Side-chain requirements of an antibody Fv against a Demequina lutea transcriptional regulator

An aspartate near the end of a helix is the most distinctive residue of this site on a transcriptional regulator from Demequina lutea. The starting antibody Fv meets it with both chains, the heavy chain (HC) at its backbone and the light chain (LC) at its carboxylate.

Target sequence: MGILTVTHQARRADFTYLRDALGLTAGNLSQHLTVLEDAGLITVEKGYEGKRARTWVQLTRDGKQALRDEIATLKSLIGTIDGA

Starting design: VH: QVQLQQSDAELVKPGASVKISCKASGYTFTDFKIHWAKQKPEQGLEWIGYIQPRNGDTKYNEKFKGKATLTADKSSSTAYMQLNSLTSEDSAVYFCKRNGRDHWGQGTTLTVSS VL: DIQMTQSPASLSVSVGETVTITCRASENIGILLAWYQQKQGKSPQLLVYAVSRRMDGVPSRFSGSGSGTQYSLKINSLQSEDFGSYYCQHTNDDNRTFGGGTRLEIK

Structure prediction before any mutation:
Amino acid sequence: MGILTVTHQARRADFTYLRDALGLTAGNLSQHLTVLEDAGLITVEKGYEGKRARTWVQLTRDGKQALRDEIATLKSLIGTIDGA
Amino acid sequence: QVQLQQSDAELVKPGASVKISCKASGYTFTDFKIHWAKQKPEQGLEWIGYIQPRNGDTKYNEKFKGKATLTADKSSSTAYMQLNSLTSEDSAVYFCKRNGRDHWGQGTTLTVSS
Amino acid sequence: DIQMTQSPASLSVSVGETVTITCRASENIGILLAWYQQKQGKSPQLLVYAVSRRMDGVPSRFSGSGSGTQYSLKINSLQSEDFGSYYCQHTNDDNRTFGGGTRLEIK
């Protein structure tokens, strides 16, 4: 949820930005990105900004759909609670 | 719908080379890595490596360095695995698999026989 | 290189029984562990990824667990369609090592 949301808001997020925004260790983030990439929800692209190596993350079409589905579920749940 | 269509079974002689293809359809080819695996009869699976079609980056299982060469052709949405200096130990079924979700090719049987 | 030691190599069991297949990694692999099922003559199919997350359409009788170096796939109340071969895999980008496999046969 957190990784998909932050990456979606940024359109494309680098590893350091995600780590800092989510308060994760580098190793923990790296494992979660591998899981998300293997699930087809993100793409991971290695490149450079100037001379510095950067790792970029973007949502796939499936990743955007998974995020939309989760948001829709939360909105439905909130609507049910409000009626109580 | 995502499909990975592999080339037909091959019968080849020792010392030859072979190139197995994996044609992708139903998705954006450059968005996902293509992995390859080997399965010998009555044995388990071995991971060979992957290729990222967008930029041609590859990673190999150390066991298969020098044996396998992975390439991709973006214009035909096809990944290839070339196997060199074939021996009977290379006789196996070879699978391609897309990264992301569970999409496998149907397998290509390679028989290396004198 | 990380080694994945899977056990048992084969099992002969009856429909309705509960089975546990184990996979031991030579070092800590965290959440990077998947389980595959393979029917004879078919491509493998992903059942579970990230240790415990079932793929869509996989029945709840399949459950994965573990951490560190010890991982398990449990199959409750086996059905006739569950017989076949099972493989664990370490899903690290640098080395995607499979376990040796477990052949699950009807008794």

All structures here are predicted, and every effect on binding reflects how a model scores the interface, with nothing measured. Numbering runs sequentially along each chain and follows no antibody scheme.

Initially, the aspartate, target D38, forms a salt bridge with LC R96 and backbone hydrogen bonds with HC G100 and HC R101. Target E37 pairs with HC K33, and target E45 with HC R54. LC I31, LC Y49 and LC A50 surround the hydrophobic target V35. Each candidate is built on and compared with the reference, the best design so far.

(1) LC T91→V, in CDR-L3, is far superior by the score. The threonine only grazes target T34 and D38, whereas the valine packs against D38. Elsewhere, HC N99 gains contact with target D38 and a hydrogen bond to the backbone of target E37, and LC L46 reaches target A39. Exchanging a hydroxyl for a methyl preserves the branched shape and may let both chains settle more closely around the helix end. This candidate becomes the reference.

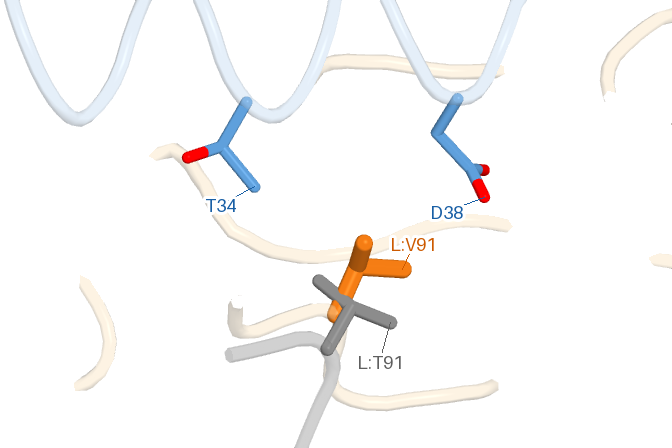
LC T91→V beside target T34 and D38, with the old side chain in gray, the new one in orange and target residues in blue. Only one of the repeated predictions is pictured each time, with dashes for its possible hydrogen bonds; some don't hold up in repeat predictions, and the text doesn't count them.

(2) HC K33→A/LC L32→F/LC Y49→F is far inferior by the score. In the reference, HC K33 pairs with target E37, LC L32 rests on target Q31 and T34, and the framework residue LC Y49 covers target V35, A39 and L41. The candidate cannot be placed reliably on the target. Removal of the salt bridge is a plausible cause, although the added bulk or missing hydroxyl in LC may contribute.

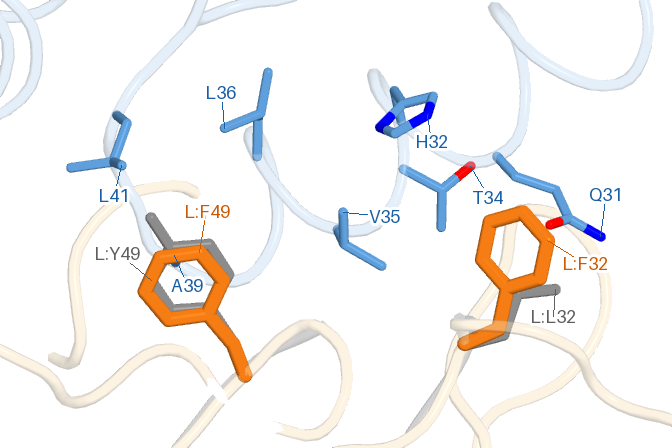
LC L32→F/LC Y49→F laid onto the reference pose, with target Q31, T34, V35, A39 and L41.

(3) HC K97→H/LC L32→Q scores as inferior to the reference. In CDR-H3, histidine loses the lysine's marginal contact with target D38. In CDR-L1, glutamine keeps target Q31 but trades T34 for V35, while LC V91 gains both of those residues and LC A50 loses target V35. A polar amide may suit this hydrophobic spot poorly, or the positive charge may be missed near an acidic surface.

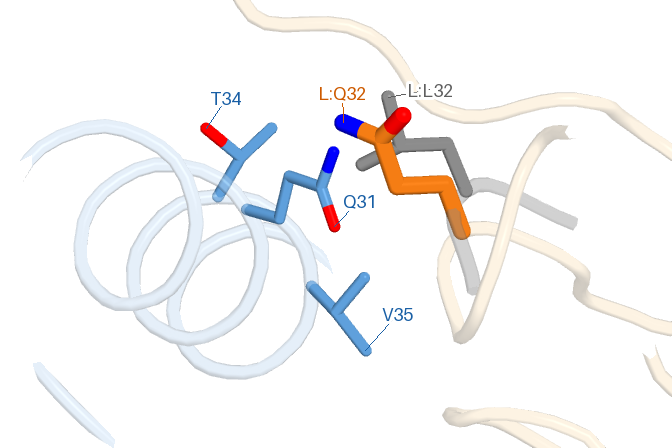
LC L32→Q with target Q31, T34 and V35.

(4) HC F32→W/LC D93→T is inferior by the score. The larger ring in CDR-H1 retains target T43 and T60 and adds G40, while the CDR-L3 position skims target T34 both before and after. However, HC K33 loses its salt bridge to target E37, and LC Y49 leaves target V35. The extra packing apparently does not repay these losses, though neither mutation is tested alone.

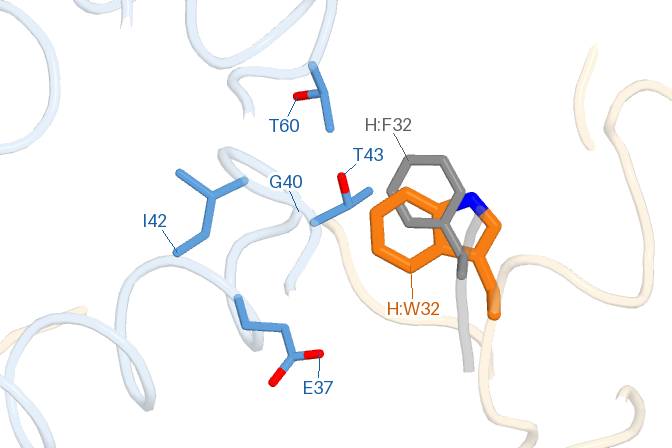
HC F32→W among target E37, G40, T43 and T60.

(5) With HC N99→D/HC G100→E/LC D93→V, the candidate is far inferior by the score. In the reference, HC N99 and HC G100 of CDR-H3 hydrogen-bond to the backbone of target E37 and D38, respectively, and LC D93 is peripheral. No dependable pose emerges after mutation. Two new carboxylates facing two acidic target residues would be expected to repel, which is the likeliest explanation.

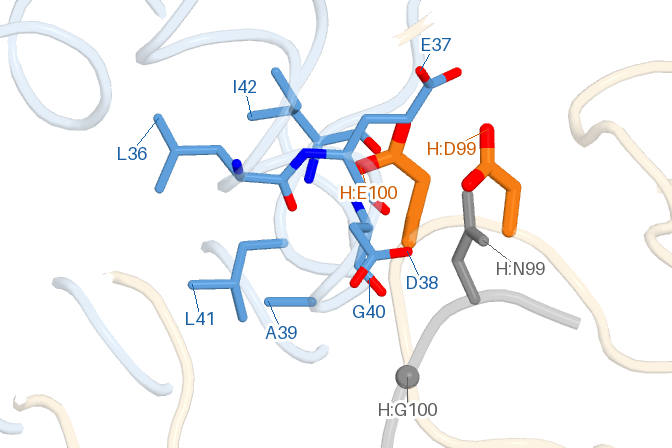
HC N99→D/HC G100→E superimposed on the reference pose, beside the target segment from L36 to I42.

(6) HC D31→A/LC I31→L/LC M55→Q scores as far inferior. HC D31 originally just brushes target T43, but LC I31 in CDR-L1 lies across target Q31, H32 and V35, and LC M55 in CDR-L2 meets target A39. The new complex is too uncertain for its contacts to be read. Altered branching and added polarity could each disturb the packing along the helix, but their effects cannot be separated.

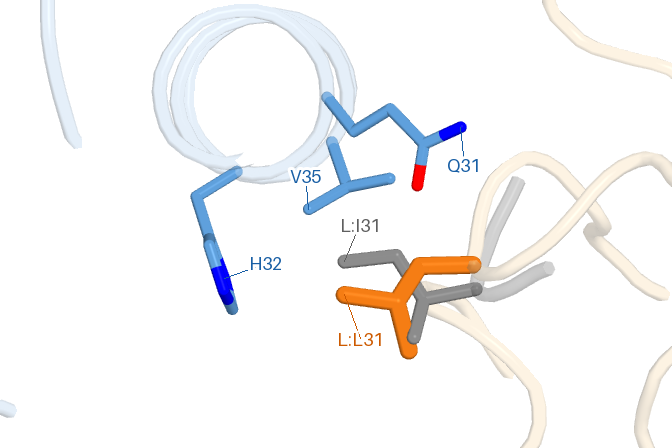
LC I31→L with target Q31, H32 and V35.

(7) HC G100→S/LC L32→M is, by the score, far inferior. The reference glycine bonds backbone to backbone with target D38, and the leucine contacts target Q31 and T34; the candidate has no trustworthy placement. Glycine permits a close approach and conformations that other residues disfavor, so even serine may be too much here. A contribution from the methionine remains possible.

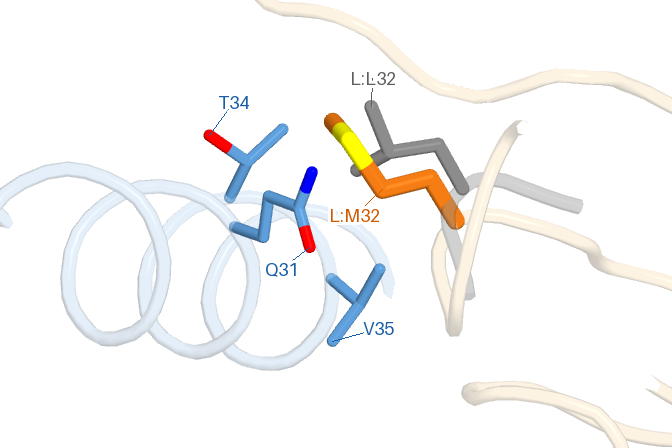
LC L32→M beside target Q31, T34 and V35.

(8) HC D31→Q/LC R96→F proves far inferior by the score. The aspartate in CDR-H1 has only a glancing contact with target T43, whereas the arginine in CDR-L3 supplies the salt bridge to target D38. The candidate's binding geometry is unresolved. Because phenylalanine cannot offset a carboxylate's charge, loss of the arginine is the more probable cause.

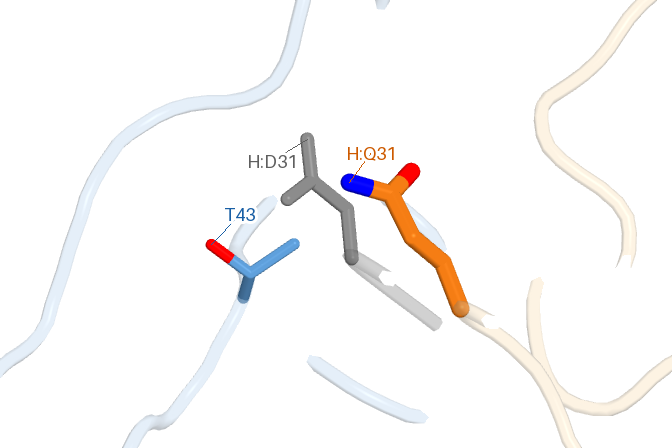
HC D31→Q near target T43.

(9) HC N99→R scores as far inferior to the reference. The asparagine packs against target E37 and D38 and bonds to the E37 backbone. Arginine forms salt bridges with both acids and bonds to the backbone of target T34 instead. Yet HC K33 loses its bridge to target E37, HC G100 its bond to target D38, and HC F32 its contact with target T60. The long side chain seems to displace a better arrangement despite its complementary charge.

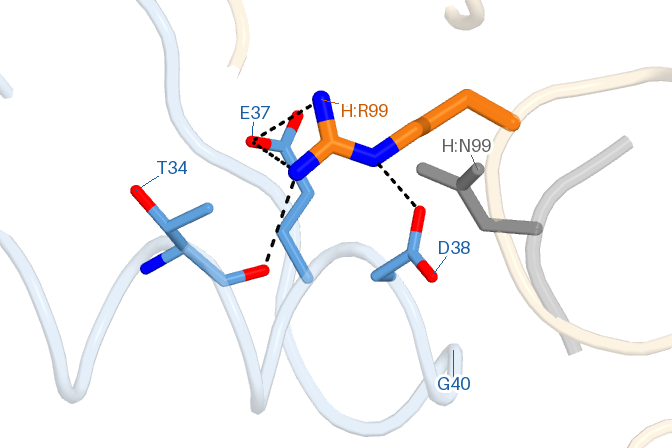
HC N99→R with target T34, E37, D38 and G40.

(10) LC G30→T/LC I31→V/LC L32→V, all in CDR-L1, is comparable to the reference by the score. Threonine hydrogen-bonds to target Q31, which the glycine scarcely reaches. The shorter LC V31 keeps only target H32, and LC V32 exchanges target T34 for V35. LC A50 loses target V35, and LC V91 loses target D38. The new bond may balance the reduced packing, and the mutations are not retained.

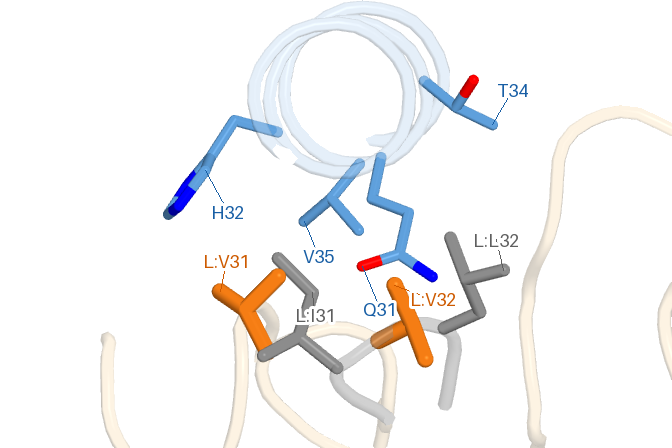
LC I31→V/LC L32→V with target Q31, H32, T34 and V35.

(11) LC N95→T leaves the score essentially unchanged. Neither small polar side chain makes a persistent target contact from this CDR-L3 position, even though the adjacent LC R96 does. The reference keeps its asparagine.

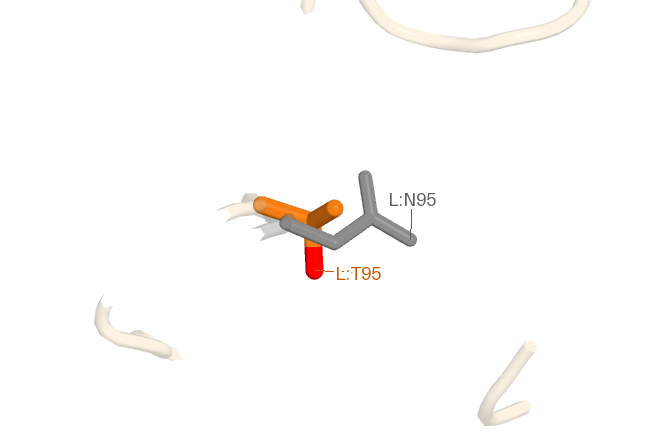
LC N95→T, with no target residue near enough to be drawn.

(12) HC H103→G/LC D56→A/LC D94→N is superior by the score. Beforehand, HC H103 in CDR-H3 lightly touches target D62, LC D56 in CDR-L2 lies near the like-charged target D69, and LC D94 in CDR-L3 has no stable contact. None of the replacements engages the target consistently. Relief of charge repulsion is a reasonable inference, although no single mutation can be credited. All three are carried forward.

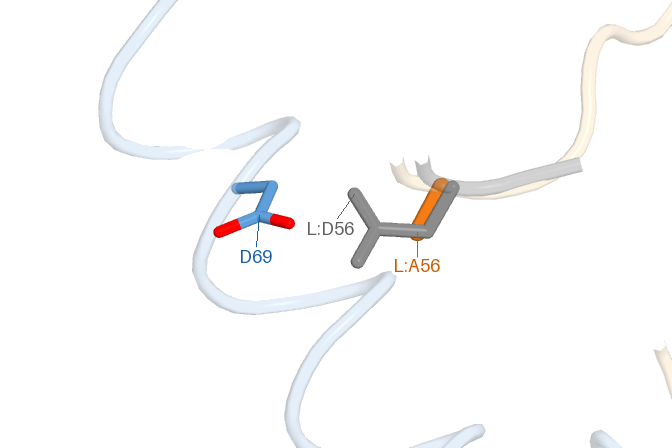
LC D56→A with target D69.

(13) LC I31→F/LC R53→K scores as superior to the updated reference. Phenylalanine contacts target Q31, H32 and V35, as isoleucine does, and neither basic residue at the CDR-L2 position holds a contact. LC L32 loses target T34, LC A50 loses target V35, and LC V91 loses target D38. A broad ring may cover the helix more fully, but the contacts alone do not explain the gain. Both mutations enter the reference.

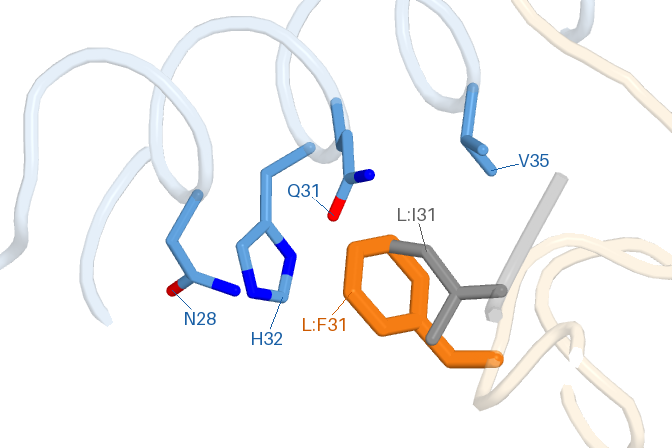
LC I31→F against target N28, Q31, H32 and V35.

(14) LC F31→P/LC Y49→F gives a candidate inferior by the score. Proline keeps target Q31 and H32, and LC F49 keeps target A39 and L41, but both lose target V35. LC A50 regains that valine, and LC V91 regains target D38. The result suggests that an alanine is a poor substitute for two rings around target V35, though proline may also strain the loop.

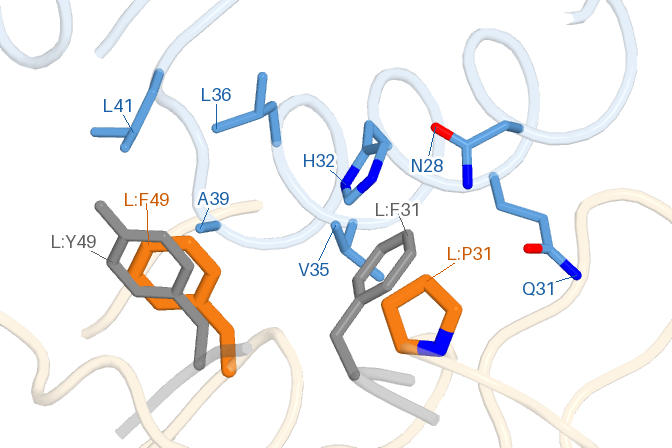
LC F31→P/LC Y49→F with target Q31, H32, V35, A39 and L41.

(15) HC F32→Q/LC M55→W is about level with the reference by the score. Glutamine gives up the packing against target T43 and T60, tryptophan contacts target D62 in place of A39, and LC Y49 loses target V35. Either these contacts are dispensable or the tryptophan compensates for them. Neither mutation is adopted.

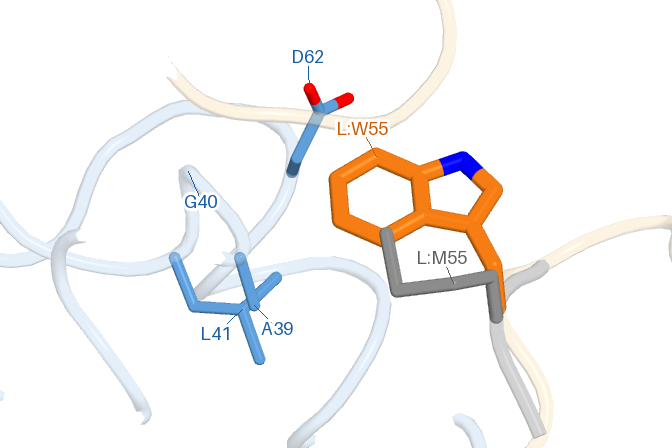
LC M55→W near target A39, G40, L41 and D62.

The best design overall is candidate 13, which carries HC H103→G/LC I31→F/LC R53→K/LC D56→A/LC T91→V/LC D94→N. It is far superior to the start by the score, and its interface is predicted with confidence.

Final design: VH: QVQLQQSDAELVKPGASVKISCKASGYTFTDFKIHWAKQKPEQGLEWIGYIQPRNGDTKYNEKFKGKATLTADKSSSTAYMQLNSLTSEDSAVYFCKRNGRDGWGQGTTLTVSS VL: DIQMTQSPASLSVSVGETVTITCRASENIGFLLAWYQQKQGKSPQLLVYAVSKRMAGVPSRFSGSGSGTQYSLKINSLQSEDFGSYYCQHVNDNNRTFGGGTRLEIK

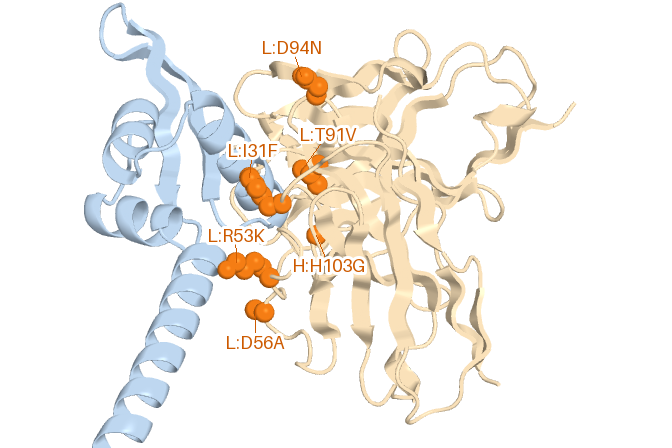
The whole final complex, with the target in pale blue, the binder in pale orange and side chains that differ from the start as orange spheres.

The predictions favor a binder that meets target E37 and D38 with precisely placed partners: HC K33 and LC R96 for the carboxylates, and the compact, neutral HC N99 and HC G100 for the backbone. Every candidate altering one of these is far inferior, although only HC N99 is changed in isolation. Nearby, valine is preferred to threonine at LC 91, the one gain attributable to a single mutation.

Along the helix, the predictions favor hydrophobic cover, with the aromatic LC F31 and LC Y49 around target V35 and LC L46 against target A39. LC 95 tolerates threonine, and HC 32 and LC 55 tolerate at least one joint change. The changes to avoid, on the modelled evidence, are acidic side chains facing target E37, D38 or D69, removal of both aromatic contacts with target V35, and larger residues that add contacts at the expense of the existing salt bridges and backbone bonds.